Designing a minibinder against a DUF2190 domain-containing protein

A phenylalanine on a loop stands out at this site on the target, a DUF2190 domain-containing protein. The starting binder is a helical chain of 63 residues. All structures and changes in binding described here are computed, not measured.

Target: MTTPILTKAFRAGEKISGFLIVKANEDGTVGLAKAKTDKILGAANAVGAESGDMLDIDQAGWSEVRCGANVAFGDLLTSDANSCAVVAAAGDRILGVAIKDGAAGDVIPFRVM

Starting binder: MSPKEMVELAKKVAKNMLKNGMITKEEYEEALKEIEEAEKTTSPTTTTTRVRNILKRMFKKVL

Folding the sequences together gives this model.
């Protein structure tokens, strides 16, 4: 049995620009991830969301994310303070895996695990 | 992503997890063996599915 690609909608608790990493807030909304320890849910698509709008987050499959530093194919990713992807270390919450090299400011594809 | 690209990704992920201290050398070697076995299948869909499942197991260990 294969695992289907899962997409879930969440209400944005703040304005979320495209390709930024989002976290679960305690009130059930999503917000911008600001730290490696946040409960990372995924990355916003190119459209993002205004505060109060619904935002679709892929729970499996591919998405795109803005890099906060250099990353390489196969790197495990987490969030920096700007909701951008950086290379994860042990203990970090994991966004997914880079499937393309990227430099700071680039938007790259990544695989959600 | 093609089956070949999935295999390459999985090998890189395992290596990076080892390098970053997320898995042990024994876990890395086991992951490589499983990836190589999946690579030998004659079905691209089976290879991709097996590799995806290997990745999911590795991520469960580090989460």
């Amino acid at each position: 049995m294969t695992t289907p690609i899962l997409t879930k909608a969440f209400r944005a608790g703040e304005k979320i620009s495209g390709f930024l990493i989002v976290k679960a807030n305690e009130d059930g909304t999503v917000g911008l991830a600001k730290a490696k320890t946040d409960k990372i849910l995924g990355a916003a698509n190119a459209v993002g969301a205004e505060s109060g709008d619904m935002l679709d987050i892929d729970q499996a499959g591919w998405s795109e994310v803005r890099c906060g530093a250099n990353v390489a194919f196969g790197d495990l990713l987490t969030s920096d303070a700007n909701s951008c992807a950086v290379v994860a270390a042990a203990g970090d919450r994991i966004l997914g895996v880079a499937i393309k090299d990227g430099a700071a400011g680039d938007v790259i594809p990544f695989r959600v695990m | 992503m093609s089956p070949k690209e999935m295999v390459e990704l999985a090998k890189k992920v395992a290596k990076n997890m080892l390098k970053n201290g997320m898995i042990t050398k024994e876990e890395y070697e086991e992951a490589l063996k499983e990836i190589e076995e999946a690579e030998k299948t004659t079905s691209p869909t089976t290879t991709t599915t097996r590799v995806r499942n290997i990745l999911k197991r590795m991520f469960k260990k580090v989460l």

That phenylalanine is the target's F73. The binder's first helix lies along it and the target's G74, D75, L76 and V97, while the third helix faces the target's I94, R111 and M113. Each variant makes swaps in the binder and is compared with its parent, the best design so far.

Problem: True or false: with K56->V, the binder is predicted to bind less well than the parent.

Solution: False; it should bind about as well. K56, on the third helix, has no lasting contact, and valine only grazes the target's M113. The parent stays.

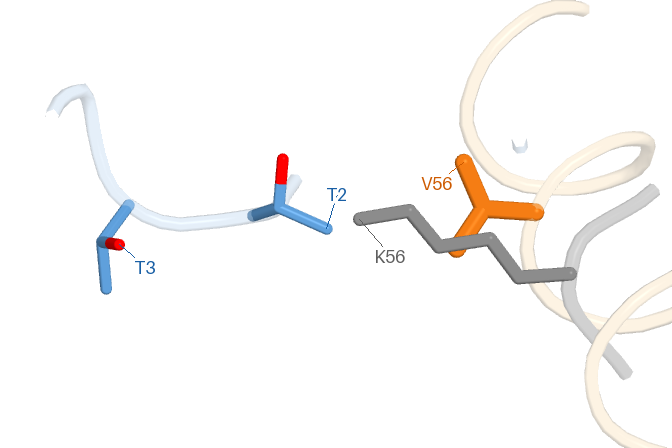
K56->V near the target's T2 and T3, with the old side chain gray, the new one orange and target residues blue. Dashes in these pictures mark polar contacts in a single prediction; the discussion ignores those that don't recur across predictions.

Problem: Does the G21->Y variant retain less predicted affinity than the parent?

Solution: Yes, it retains less, and is dropped. The loop glycine brushes the target's A90, but tyrosine finds no steady partner. Nearby, binder N16 loses its hydrogen bond to the target's D75, binder M17 leaves the target's L76, and binder N20 trades a hydrogen bond for packing. The loop may need glycine's unusual backbone freedom.

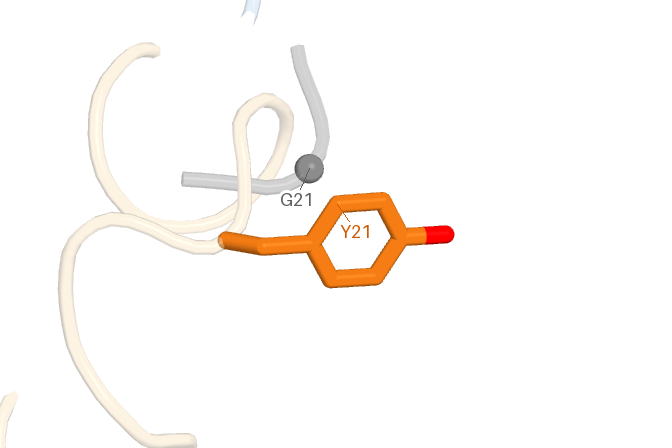
G21->Y, with no target residue close enough to draw.

Problem: What's the likely effect of K33->R?

Solution: Likely no real change in binding. This second-helix swap keeps the positive charge, and neither side chain engages the target. The parent stands.

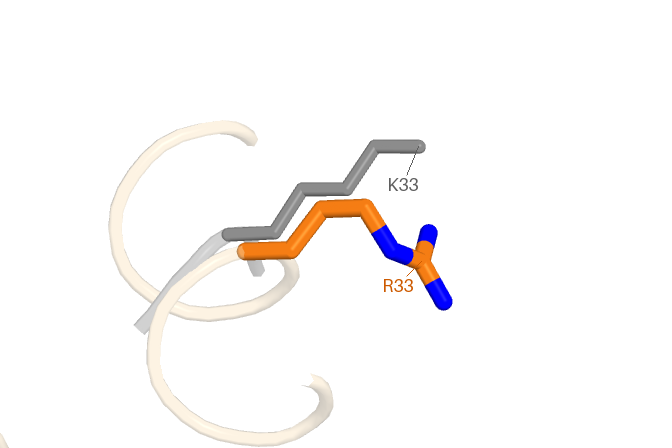
K33->R, with no target residue within drawing range.

Problem: Tell me whether the L63->W variant gains or loses predicted affinity.

Solution: Neither; it is about unchanged. The terminal leucine rests against the target's I94. Tryptophan also reaches the target's R93, and binder F59 picks up the target's G96, but the extra contact brings no evident benefit. Leucine stays.

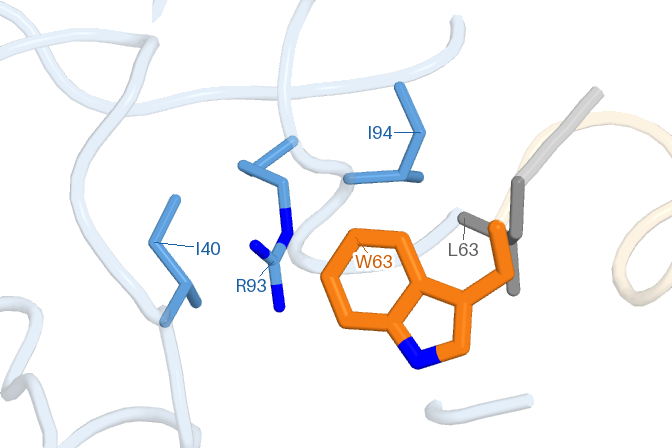
L63->W beside the target's I40, R93 and I94.

Problem: After N20->A, E26->K and L55->M, is the binder expected to bind more or less avidly?

Solution: More avidly, it seems, and this becomes the parent. On the first helix, N20's hydrogen bond to the backbone of the target's A88 gives way to a light touch on the target's A90. On the third, methionine meets the target's M113 more loosely than leucine does. Position 26 makes no steady contact either way. The contacts do not explain the gain, and no single swap can claim it.

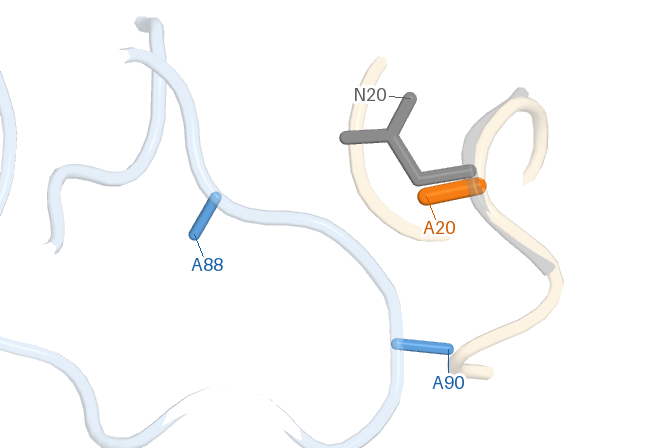
N20->A beside the target's A88 and A90.

Problem: True or false: with E5->D, L9->Q and M55->L, the binder is predicted to bind less well than the parent.

Solution: True, far less well, and it is discarded. No reliable bound arrangement emerges, so the new contacts are unknown. In the parent, E5 skims the target's F73, and L9, on the first helix, nestles against the target's F73, V97 and I99. Position 55 simply regains its starting residue, so a polar amide on that oily patch is the likeliest culprit.

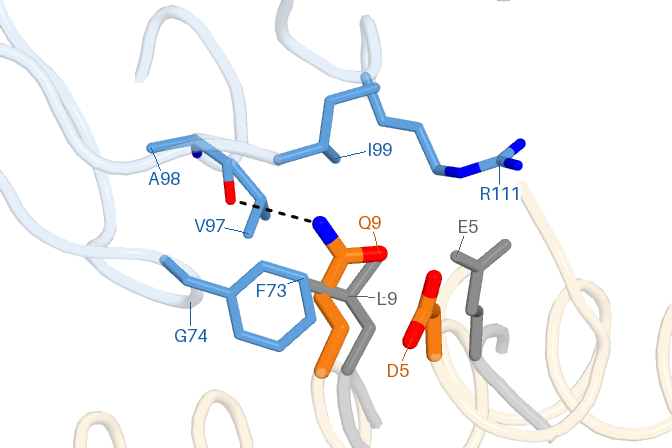
L9->Q and E5->D with the target's F73, G74, V97, A98, I99 and R111.

Problem: Does the L63->Q variant retain less predicted affinity than the parent?

Solution: No, it holds more, and becomes the parent. Glutamine still lies against the target's I94 and adds a hydrogen bond to its backbone. At the chain's end, pairing with that backbone appears more useful than adding bulk.

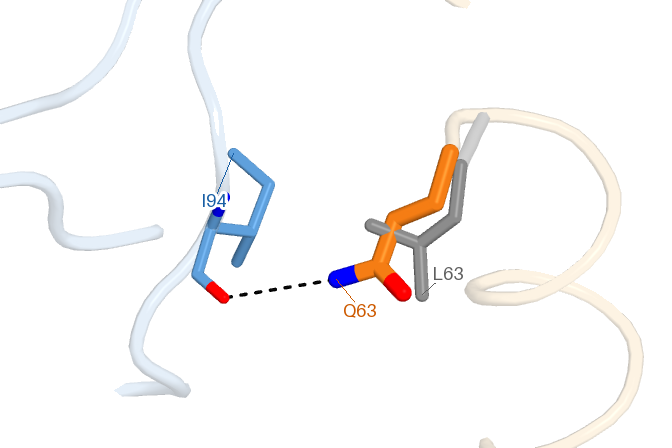
L63->Q beside the target's I94.

Problem: What's the likely effect of M1->L, M55->W and F59->Q?

Solution: Likely a large loss in binding, so the parent stays. F59, on the third helix, covers the target's L76, I94, V97 and M113; glutamine instead hydrogen-bonds to the backbone of the target's V112. W55 spreads over the target's V97, R111 and M113, while L1 gives up methionine's contacts with the target's W62 and I99. The binder shifts, and its first helix loses some contacts and gains others. Lost nonpolar cover and crowding by tryptophan may both contribute.

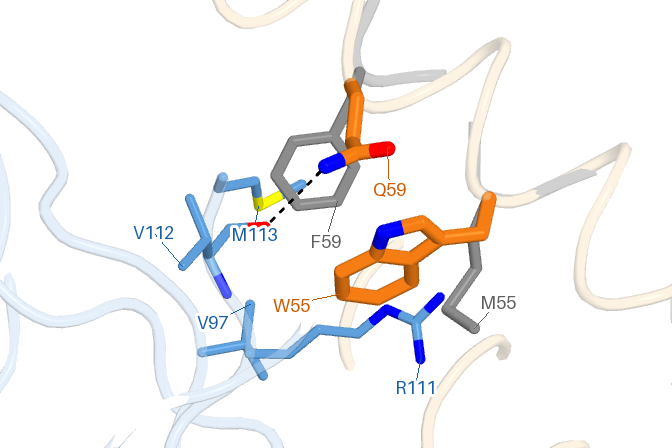
F59->Q and M55->W near the target's V97, R111, V112 and M113, with the old binder laid onto the new pose.

Problem: Tell me whether the variant with L9->V, N16->S and F59->K gains or loses predicted affinity.

Solution: It loses a great deal and is set aside. The shorter V9 no longer reaches the target's V97. S16 keeps the hydrogen bond to the target's G74 backbone but loses the one to the target's D75. K59 packs and hydrogen-bonds with the target's M113, abandoning the rest of phenylalanine's patch. Any of these could matter.

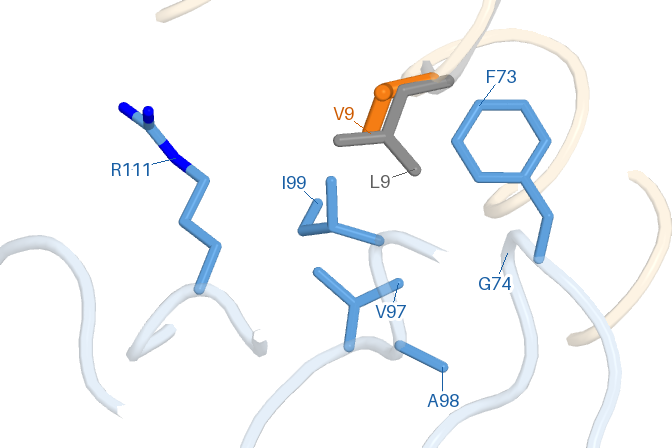
L9->V with the target's F73, G74, V97, A98, I99 and R111.

Problem: After L9->D, V13->I and K56->R, is the binder expected to bind more or less avidly?

Solution: Much less avidly, it seems, with no trustworthy placement on the target. The parent stays. Aspartate brings a charge to leucine's nonpolar patch, which is probably costly. Isoleucine may also crowd the spot where V13 meets the target's G74 and V97. K56 only skims the target's M113 to begin with.

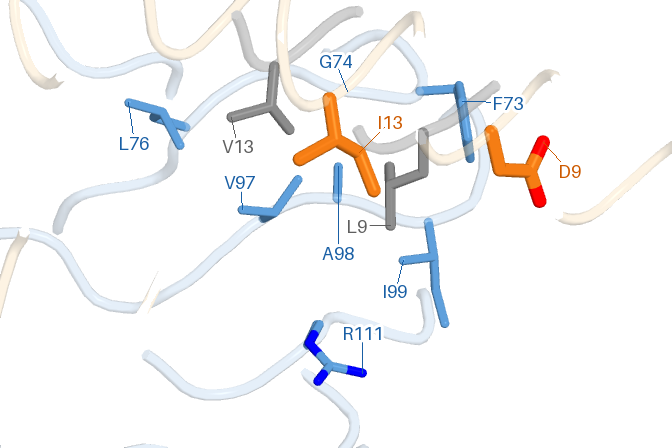
L9->D and V13->I with the target's F73, G74, L76, V97, A98, I99 and R111.

Problem: True or false: with M1->L, K12->L and M17->W, the binder is predicted to bind less well than the parent.

Solution: True, by a wide margin, and its position on the target is uncertain. In the parent, which stays, M1 touches the target's W62 and I99, K12 lies along the target's F73, and M17 meets the target's L76. A rigid tryptophan may not fit where flexible methionine does, though the swaps are not tested apart.

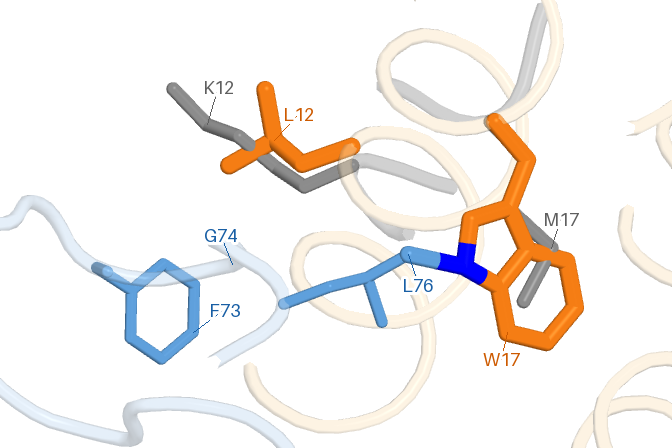
K12->L and M17->W with the target's F73, G74 and L76.

Problem: Does the variant with R52->V, F59->V and V62->I retain less predicted affinity than the parent?

Solution: No, it holds more, and all three third-helix swaps carry forward. V52 removes a positive charge from beside the target's R111, plausibly easing repulsion. V59 gives up the target's L76 and V97 but stays on I94 and M113, and I62 now brushes the target's L76. The gain belongs to the set, but position 59 evidently can do without a ring.

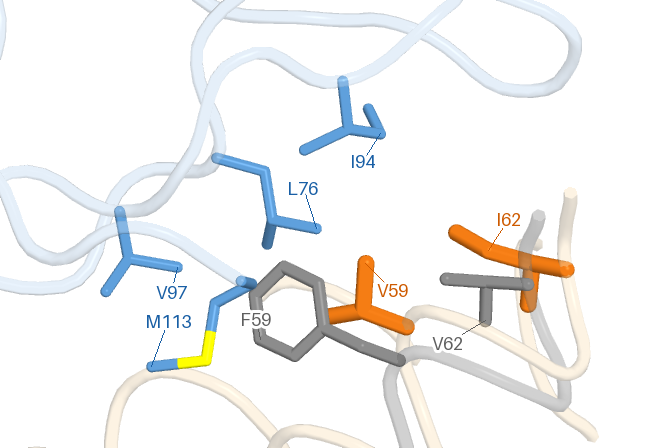
F59->V and V62->I with the target's L76, I94, V97 and M113.

Problem: What's the likely effect of K25->R, T45->Y and T49->R?

Solution: Likely no real change in binding. These second- and third-helix positions hold no steady contact before or after. The parent remains.

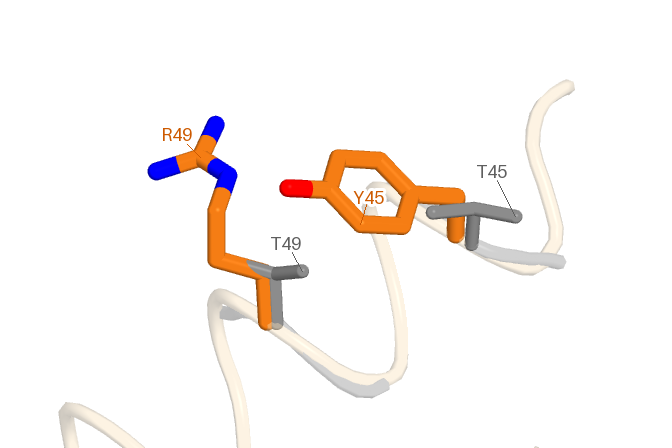
T45->Y and T49->R, with no target residue near enough to show.

Problem: Tell me whether the variant with E30->Q, L32->M and T45->Y gains or loses predicted affinity.

Solution: Neither, to any real degree. The two second-helix positions stay off the interface, and tyrosine finds no lasting partner. None is kept.

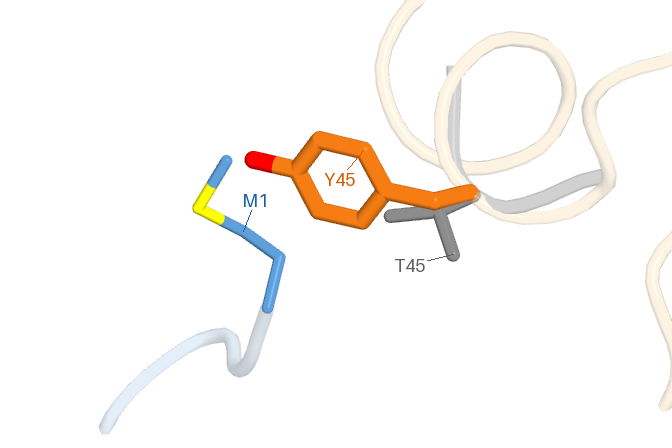
T45->Y near the target's M1.

Problem: After T49->R, is the binder expected to bind more or less avidly?

Solution: Apparently neither. Even arginine's long side chain forms no steady contact from here, and the parent stands.

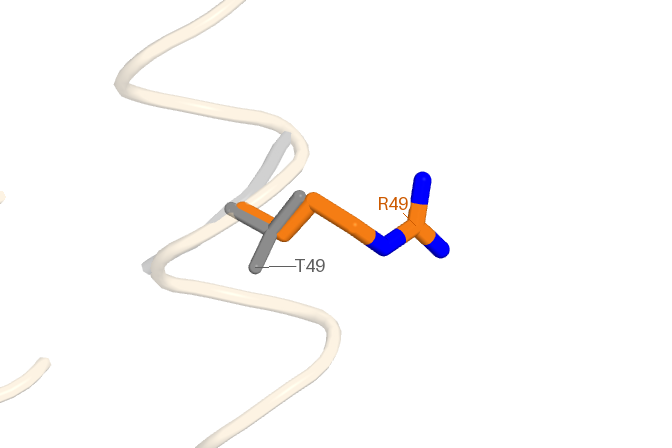
T49->R, with no target residue close enough to appear.

Problem: True or false: with E8->M, M22->I and K56->V, the binder is predicted to bind less well than the parent.

Solution: True, far less well, and it is dropped. Loop residue M22 spans the target's A88, A89 and A90, whereas branched isoleucine reaches only A90. M8 has less contact with the target's F73 than glutamate does, and binder Q63 loses its hydrogen bond. V56 still grazes the target's M113 and is neutral alone in an earlier parent, so suspicion falls on the other two swaps.

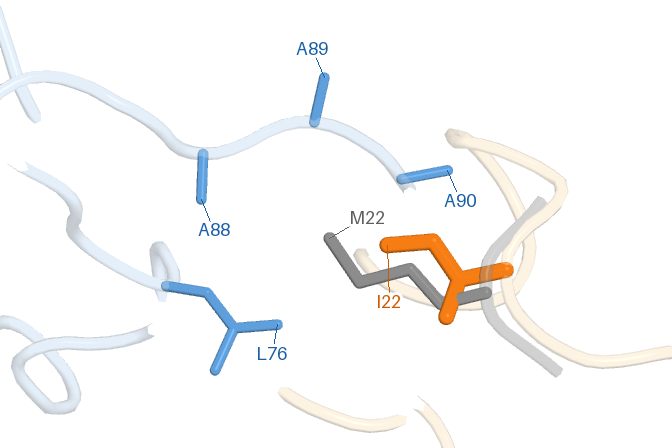
M22->I with the target's L76, A88, A89 and A90.

Problem: Does the variant with T45->Y, V52->D and K56->V retain less predicted affinity than the parent?

Solution: No, it retains about the same, and the parent stays. Where V52 brushes the target's R111, aspartate forms a salt bridge. V56 settles against the target's M113, and Y45 remains unengaged. Binder Q63 loses its hydrogen bond, which may offset these additions.

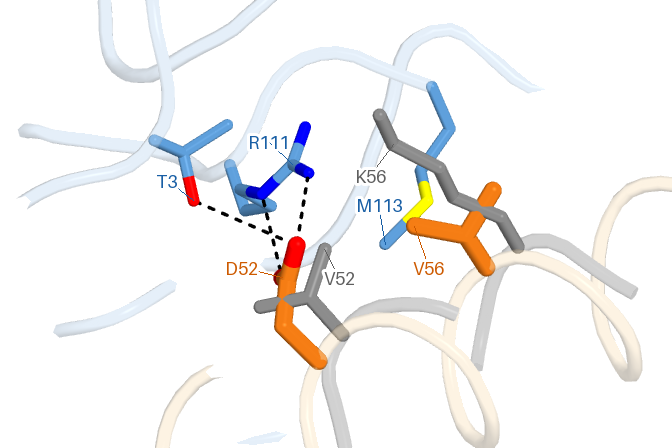
K56->V and V52->D with the target's T3, R111 and M113.

The best design carries N20->A, E26->K, R52->V, L55->M, F59->V, V62->I and L63->Q. It is predicted to bind far better than the start, with a confidently modelled interface.

Final binder: MSPKEMVELAKKVAKNMLKAGMITKKEYEEALKEIEEAEKTTSPTTTTTRVVNIMKRMVKKIQ

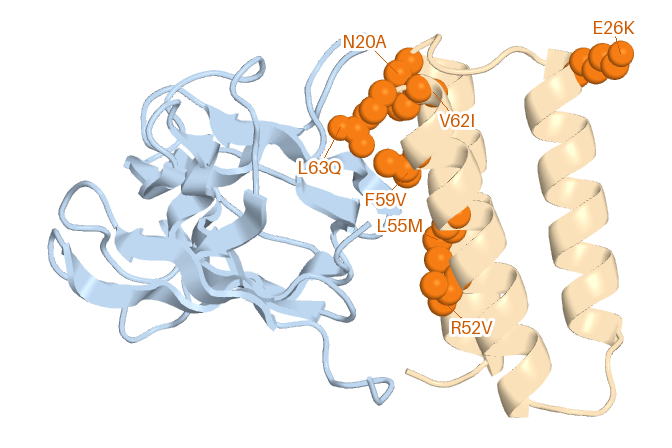
The final complex, with the target pale blue, the binder pale orange and side chains that differ from the start as orange spheres.

The predictions favor a first helix that keeps L9 on the target's F73, V97 and I99, with E8 and K12 flanking F73. They also retain the binder's compact V13, N16 for hydrogen bonds to the target's G74 and D75, and M17 on the target's L76. In the following loop they favor G21, and a flexible M22 across the target's alanines.

At the binder's other end, they favor a nonpolar residue at 59 against the target's I94 and M113, a neutral or acidic one at 52 near the target's R111, and glutamine at 63 to pair with the target's I94 backbone. They disfavor polar or charged residues at binder positions 9 and 59, and added bulk at 17, 21 and 55. Apart from positions 21 and 63, these preferences rest on grouped swaps or retained contacts and remain inferences.